User: The surface this binder covers is a largely greasy patch of the target, a DUF306 domain-containing protein from an unclassified Armatimonadota, with charged loops around it. Here are the two chains.

Target: MAPMPWMLSLAALLAAGLLGGCTRSQPFIGKWQGERTDILKGDESPTANTLRIVEVEIKRDGTFVYTSAGFPATGTFRPGNGGLLLDVKEVMGRSIESMGSSAVSQFRPLEVRRVDDTTIEIRDPGGVDRSWIQLKKVAEPATSP
Starting binder: SAKKKILKVLQKIRDHNKKYPGEVTPELIELMGELGELKDEFLEENKGKMKDEDVEFIIRVIDPYFKVFKVLLYHHLNN

Predicted structure:
Amino acid sequence: MAPMPWMLSLAALLAAGLLGGCTRSQPFIGKWQGERTDILKGDESPTANTLRIVEVEIKRDGTFVYTSAGFPATGTFRPGNGGLLLDVKEVMGRSIESMGSSAVSQFRPLEVRRVDDTTIEIRDPGGVDRSWIQLKKVAEPATSP
Amino acid sequence: SAKKKILKVLQKIRDHNKKYPGEVTPELIELMGELGELKDEFLEENKGKMKDEDVEFIIRVIDPYFKVFKVLLYHHLNN
């Protein structure tokens, strides 16, 4: 007896789901920049302007770099919540996980969602009011395939 | 004002961290001490009149520097 057609369709859906996990991150790959508009309103000093800047680079190797408040956080990302979840593993190059579960709990996954081809939004969940921050795509440098 | 002094100290911490990423130096320790004193001054200046923007400045700008410093200090002391 030949395999049932629905079993082949199920296998194809599962394979597409696994490959879809990798391809679901493709629209997010790149460098993205925006500003926290809710801090230091009306202060146009260079320091205040810099402190508002939020950047994230989402890389093809499954890693990210997120810079806010003057320091980089790095780690890995995975699909989740209809976008990406960024699991912070290091800050300033130092491991968080080696410090135990209490420290790890202070670095909740960052949430990323897509708005359009040039715009994503990022949120640091936790606390009472954590707004989505709009980030614009920074022009990608030309690269070989 | 304490806010203006805080911005100057934060810039010095940022400059330090670019030059010595992930390191705890005597300069960083002194700057974090200054930041702590200035945070207390800021809280006293705004006692009884804290606005949402002032709270957001503490939570999103000041406090993360202490949070990151704890991570750096842990590794400095435990190598």

What holds them together at the outset?

Model: Structures and binding outcomes here are all computed judgements of interface quality; no experiment stands behind them. In the starting model, helix 3 of the binder does most of the work. Its V61, P64, V68, V71 and L72 lie against target L51, F71, V91, M92, M99 and F107. Side chains of binder Y65, K67, Y74 and H75 hydrogen-bond to the target backbone at A69, Q106, S98 and S95. Helix 1 adds L7 against target L40 and Q11 bonded to target T47. Charge is mixed: binder R60 pairs with target D38 but sits near target R36, while binder E56 faces D38, like against like. This design is the first incumbent.

User: Take V61I + V71W, both on helix 3. Which direction does predicted affinity for the target move?

Model: Downward, by a wide margin. In the incumbent, V61 touches target L51, and V71 nestles among target V91, M99 and F107. With both edits, the model no longer settles on a placement, so no new contacts can be read. The bulk of tryptophan may be too much for the space valine fills, though the pair doesn't separate the two edits. The incumbent stays.

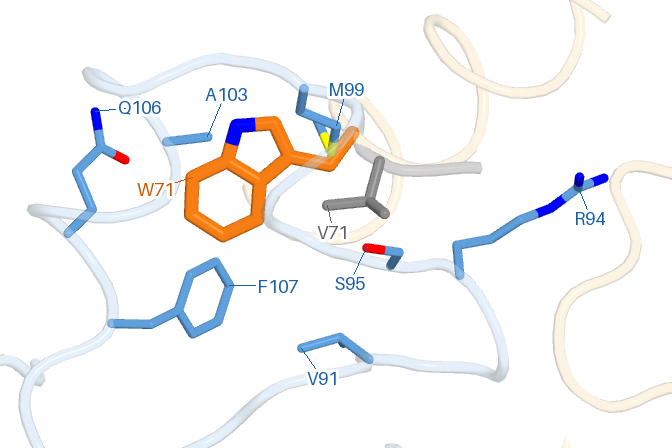
Close-up of V71W, with the old side chain in gray, the new one in orange and target residues V91, M99 and F107 among those in blue. These views use one predicted model apiece and draw its polar contacts as dashes; the description keeps to bonds found in a majority of the models.

User: Now L7S + N17P on helix 1, with K70F on helix 3. Choose one label for the predicted effect: beneficial, detrimental or neutral.

Model: Detrimental, strongly so. L7 rests on target L40 and N17 on target M92, while K70 only grazes target M99. The edited complex has no dependable modelled arrangement. One likely contributor is proline, which tends to disrupt a helix when placed inside one, but three edits arrive together and none can be blamed alone. The incumbent is unchanged.

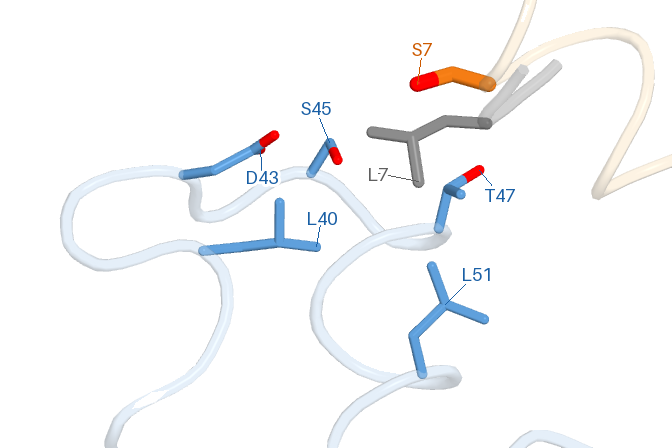
Close-up of L7S beside target residues L40, T47 and L51.

User: Next, K39Y on helix 2 + V61I on helix 3. Is the pair predicted to be harmful or helpful to the complex?

Model: Harmful, to a plain but not extreme degree. Position 39 has no lasting target contact before or after, and I61 keeps V61's contact with target L51. Elsewhere, L7 lets go of target L40 and N17 trades target M92 for G70, while L10 gains L51 and I13 gains F71. That mixture doesn't explain the drop. Neither edit is kept.

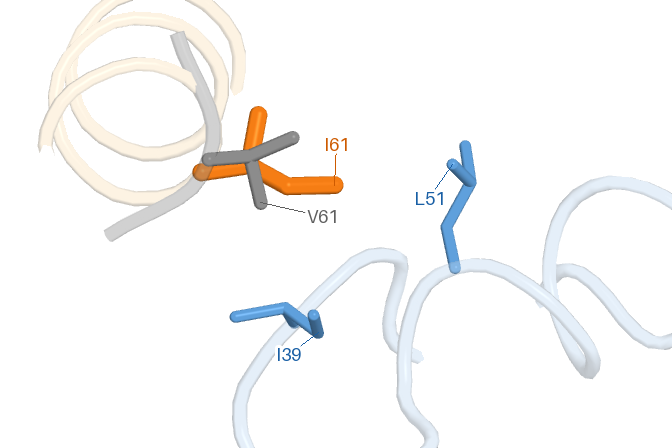
Close-up of V61I beside target residues I39 and L51.

User: Suppose the incumbent acquires L7N on helix 1 + E56Q on helix 3. Which direction would binding be expected to move?

Model: Downward, most likely, and far. E56Q removes a negative charge that sits near target D38, which sounds like relief. L7N, though, puts a polar amide where a greasy side chain meets target L40, and that mismatch may matter more. It remains an inference, because the pair is tested as one and its modelled placement is unreliable. The incumbent holds.

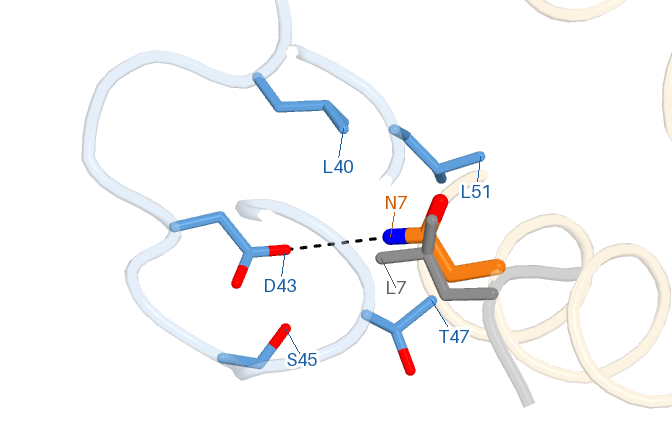
Close-up of L7N beside target residues L40, D43 and T47.

User: L7Y + L10F puts two aromatic rings on helix 1. Could that boost the predicted avidity of the binder for the target?

Model: No, it likely reduces binding, and heavily. Yet the contacts look richer: Y7 touches target L40, D43, T47 and A48 and hydrogen-bonds to D43, while F10 lies on target L51, which L10 only brushes. The contact list therefore doesn't account for the loss. Perhaps the added bulk costs more than it earns. Both leucines stay in the incumbent.

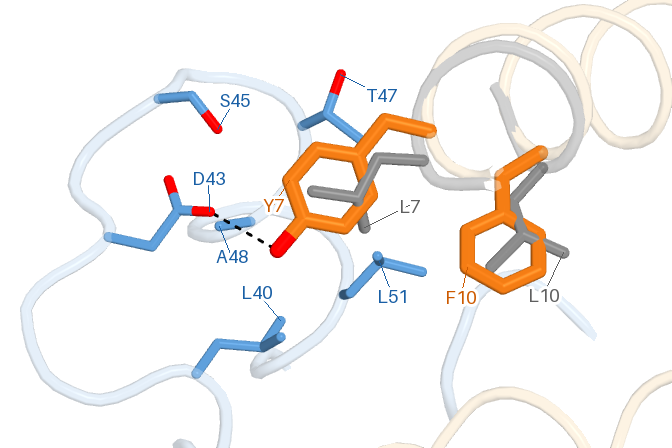
Close-up of L7Y and L10F beside target residues L40, D43, T47 and L51.

User: On helix 3, consider Y65L + K67L + V71I. Which way does predicted affinity go?

Model: Downward, again by a lot. In the incumbent, the side chains of Y65 and K67 hydrogen-bond to the target backbone at A69 and Q106. Leucine can form neither bond, which is a plausible reason for the fall. V71I changes the valine facing target V91, M99 and F107 at the same time, so its share is unknown, and the model finds no stable arrangement. Nothing carries forward.

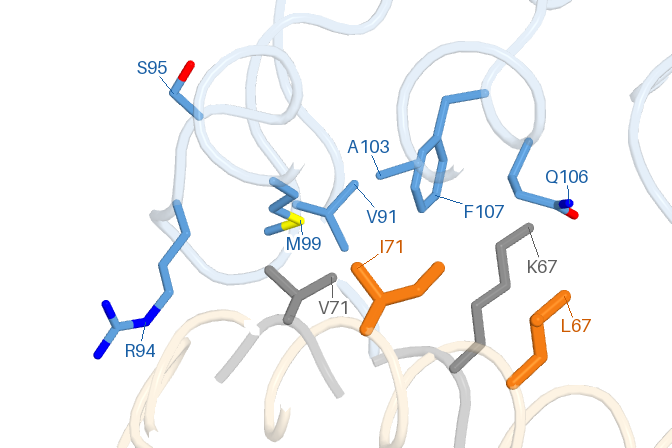
Close-up of K67L and V71I beside target residues V91, M99, Q106 and F107.

User: L10M on helix 1 + E56Q on helix 3: beneficial, detrimental or neutral, by prediction?

Model: Detrimental, by a clear step. M10 gains fuller contact with target L51, and Q56 no longer sets a negative charge near target D38, though it makes no lasting contact of its own. Both changes look favorable on paper, so the contacts leave the result unexplained. The incumbent keeps L10 and E56.

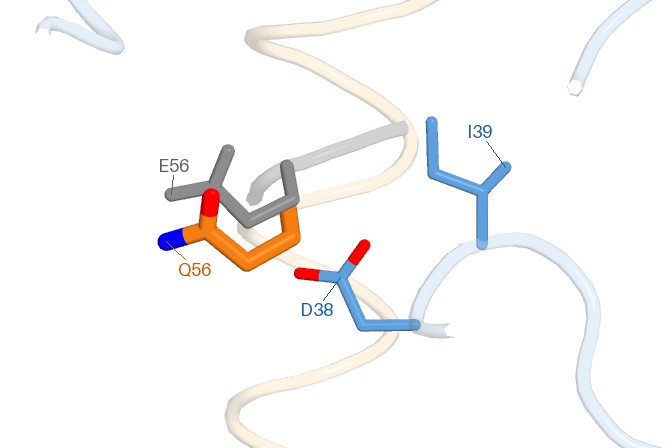
Close-up of E56Q beside target residues D38 and I39.

User: Y65F + H75L, both on helix 3, swaps polar groups for greasy ones. Harmful or helpful to the modelled complex?

Model: Harmful, plainly. F65 now lies on target L51 and F71, and L75 spreads over target R94, S95, I96 and M99. What disappears is a pair of side-chain hydrogen bonds, from Y65 to the backbone of target A69 and from H75 to that of S95. The extra packing probably doesn't repay them, though the edits aren't separated. The incumbent remains.

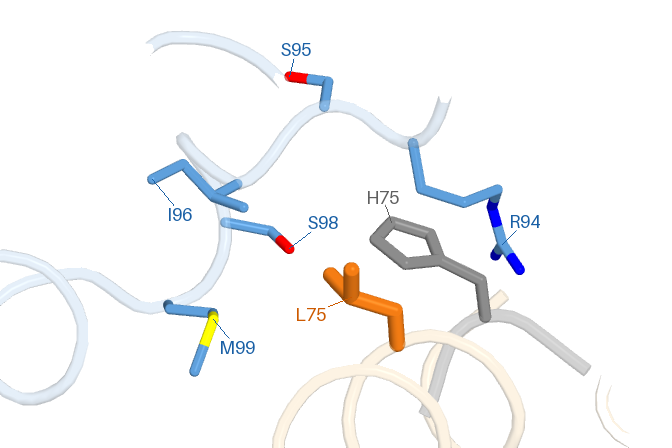
Close-up of H75L beside target residues R94, S95, I96 and M99.

User: Suppose the incumbent takes R14T on helix 1, plus F57L + V71A on helix 3. Where would binding be expected to go?

Model: Downward, most likely, and a long way. R14 lies on target T50, F57 on target L40, and V71 against target V91, M99 and F107. All three edits shorten or shrink the side chain, so lost contact area is a reasonable suspect. The model can't place the edited binder reliably, and no single edit is isolated. The incumbent stands.

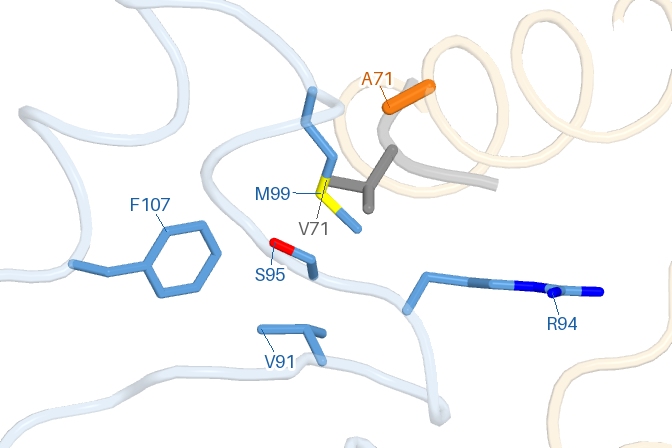
Close-up of V71A beside target residues V91, M99 and F107.

User: L10F + Q11H on helix 1, with Y74M on helix 3. Could this variant boost predicted avidity?

Model: No, it likely reduces binding, and severely. Y74 hydrogen-bonds through its side chain to the backbone of target S98 and also touches target M99. Methionine can still offer greasy contact but not that bond, a likely part of the cost. Q11's hydrogen bond to target T47 is also put at risk, and the modelled placement is too uncertain to apportion blame. The incumbent is untouched.

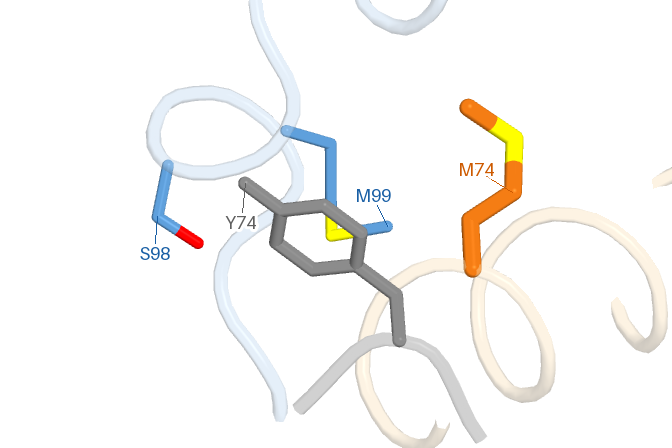
Close-up of Y74M beside target residues S98 and M99.

User: I29Q on helix 2 + V61I on helix 3. Which direction does predicted affinity take?

Model: Upward, by a clear step. I61 reaches target I39 and A69 as well as L51, so a slightly larger greasy side chain seems to suit this spot. The gain comes despite losing R60's salt bridge with target D38 and K67's packing on target Q106. Position 29 has no steady target contact, so its part is unclear. V61I fell short beside K39Y, which shows how much the partner edit can matter. I29Q + V61I carry forward into the new incumbent.

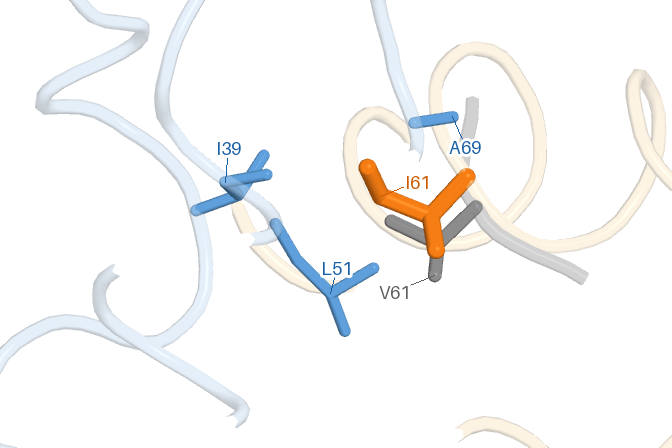
Close-up of V61I beside target residues I39, L51 and A69.

User: To that incumbent, add M50L in the loop before helix 3 + P64L on the helix itself. Which label fits the prediction: beneficial, detrimental or neutral?

Model: Beneficial, clearly. P64 touches target F71; L64 keeps that contact and adds target V128, so greater greasy reach is a sensible reading. Nearby, D54 now packs on target L40 and its side chain hydrogen-bonds to the L40 backbone, while F57 gains target I39. K3 and L7 give up L40 in exchange. Position 50 has no lasting target contact, so its share can't be judged. Both edits join the incumbent.

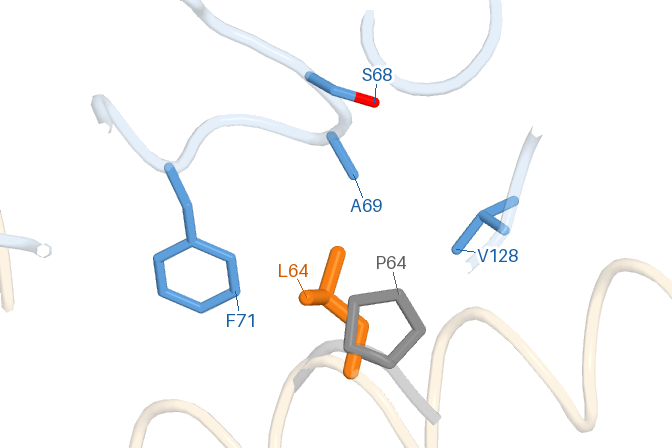
Close-up of P64L beside target residues A69, F71 and V128.

User: L7N on helix 1, G22D in the following loop and K67Y on helix 3. Is this variant predicted to be harmful or helpful?

Model: Harmful, to a large degree. Locally it looks respectable: N7 still touches target T47, D22 forms a salt bridge with target R94 in place of G22's backbone hydrogen bond, and Y67 hydrogen-bonds to target Q106. But the whole binder shifts. K67's contact with target F107 goes, as do Q11's bond to T47, R14's contact with T50 and F57's with L40. The new polar contacts probably don't repay that disruption, whichever edit causes it. The incumbent stays.

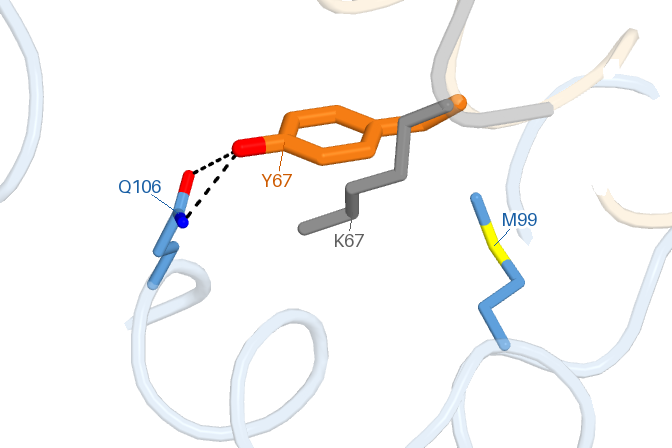
Close-up of K67Y beside target residues M99 and Q106, with the old binder laid onto the new pose.

User: What if the incumbent acquires R14I on helix 1, plus I61L + K70A on helix 3? Which direction would binding be expected to move?

Model: Upward, most likely, by a clear step. R14 lies on target T50, while I14 moves onto target G70. L61 keeps the contacts of I61, target L51 and V128, and position 70 merely grazes target M99 either way. Replacing a charged side chain with a greasy one at 14 may help at this uncharged spot, but the trio isn't separated. The gain also outweighs the loss of R60's hydrogen bond to the V128 backbone. All three edits carry forward.

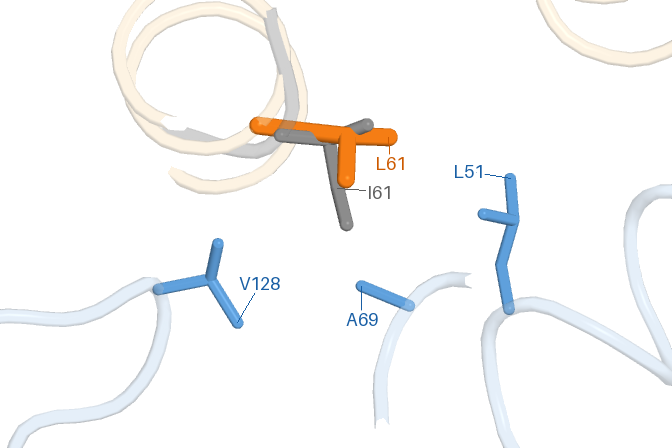
Close-up of I61L beside target residues L51, A69 and V128.

User: D52E in the loop before helix 3 + L61I on the helix. Could it boost predicted avidity?

Model: No, binding likely stays level. I61 meets the same target residues as L61, L51 and V128, and the two side chains are alike in size and greasiness. Position 52 keeps its negative charge and has no steady target contact before or after. I14 picks up target T50, without visible benefit. The incumbent keeps D52 and L61.

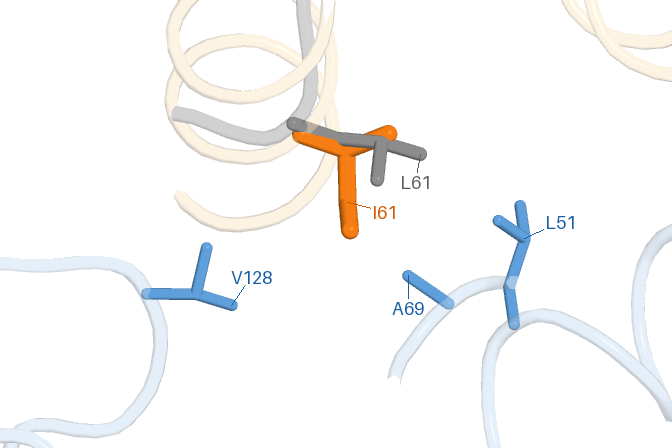
Close-up of L61I beside target residues L51, A69 and V128.

User: And E37K on helix 2 + K51E in the loop, again with L61I? Which way does predicted affinity move?

Model: Nowhere; it stays put. The two charge reversals sit at positions without lasting target contact, which fits a flat result. I61 once more holds target L51 and V128, and F57 gains target L40. With two level outcomes, leucine and isoleucine look close to interchangeable at 61. The incumbent is unchanged.

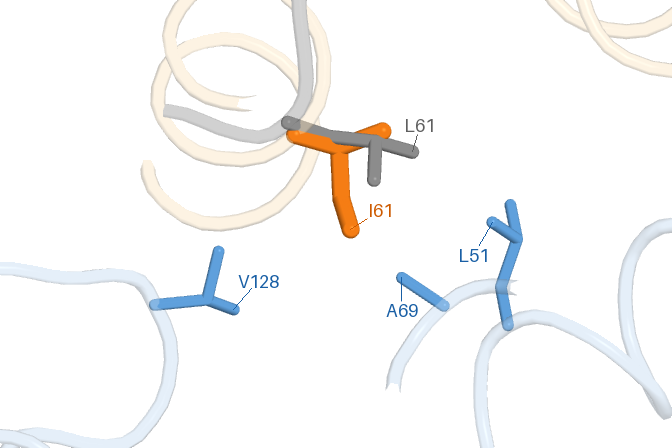
Close-up of L61I beside target residues L51, A69 and V128.

User: Last, E23W in the loop after helix 1 + D54F at the start of helix 3. Beneficial, detrimental or neutral, by prediction?

Model: Detrimental, plainly. D54 packs on target I39 and L40 and hydrogen-bonds through its side chain to the L40 backbone. F54 keeps only the packing on L40, and its side chain can't make that bond, which likely hurts. W23 merely grazes target R94, as E23 does, so its part is uncertain. Neither edit is kept.

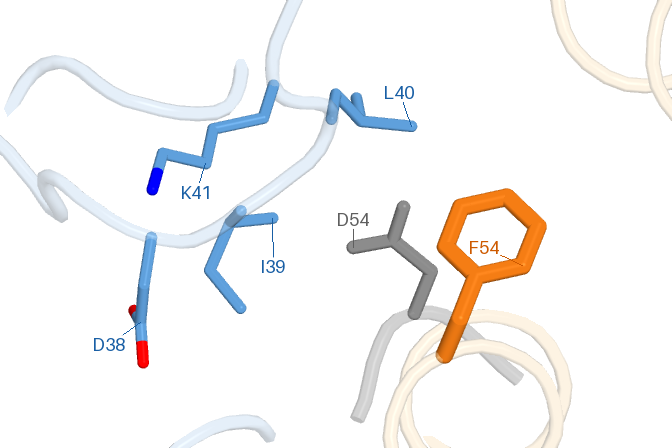
Close-up of D54F beside target residues D38, I39, L40 and K41.

User: Which design stands at the end, and what does it carry?

Model: The overall best is the incumbent with R14I, I29Q, M50L, V61L, P64L and K70A relative to the start. It is predicted to bind far better than the starting design, though whether it binds in reality is unknown.

Final binder: SAKKKILKVLQKIIDHNKKYPGEVTPELQELMGELGELKDEFLEENKGKLKDEDVEFIIRLIDLYFKVFAVLLYHHLNN

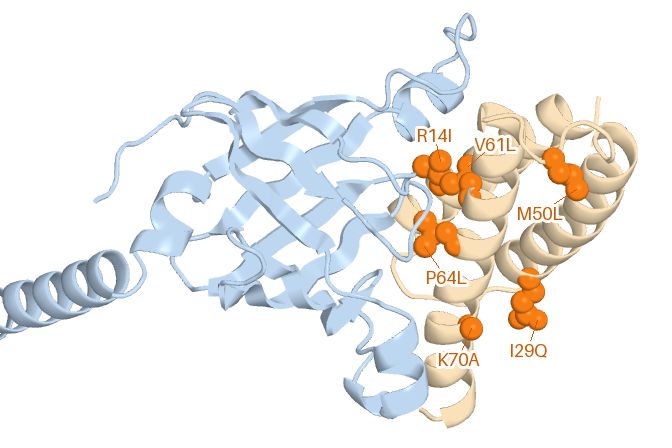
The whole final complex, with the target in pale blue, the binder in pale orange and the side chains that differ from the start as orange spheres.

User: What does this target want from a binder, then?

Model: The predictions favor a greasy strip down helix 3. Position 61 suits leucine or isoleucine against target L51 and V128, and leucine at 64 reaches V128 too. Keep valine at 71, facing V91, M99 and F107: variants with tryptophan, isoleucine or alanine there all fall, though always with other edits present.

Around that strip, the predictions favor side chains that hydrogen-bond to the target backbone: D54 to L40, Y65 to A69, K67 to Q106, Y74 to S98 and H75 to S95. Variants that replace them lose ground, even when greasy contact grows, but none of these positions is tested alone.

On helix 1, leucine at 7 is the safer choice, since variants with serine, asparagine or tyrosine there all do much worse in company. L10 is also best left alone on present evidence, and isoleucine at 14 appears in a gain. Proline within this helix is a sensible thing to avoid.

Charge needs care. E56 starts near target D38 but ends in a salt bridge with target R130, and both variants with E56Q fall, again with partners. E53 near D38 and R60 near R130 remain like-charge pairs in the final model, open questions rather than proven faults. Above all, a longer contact list doesn't guarantee a better prediction: L7Y + L10F gains contacts and still drops sharply.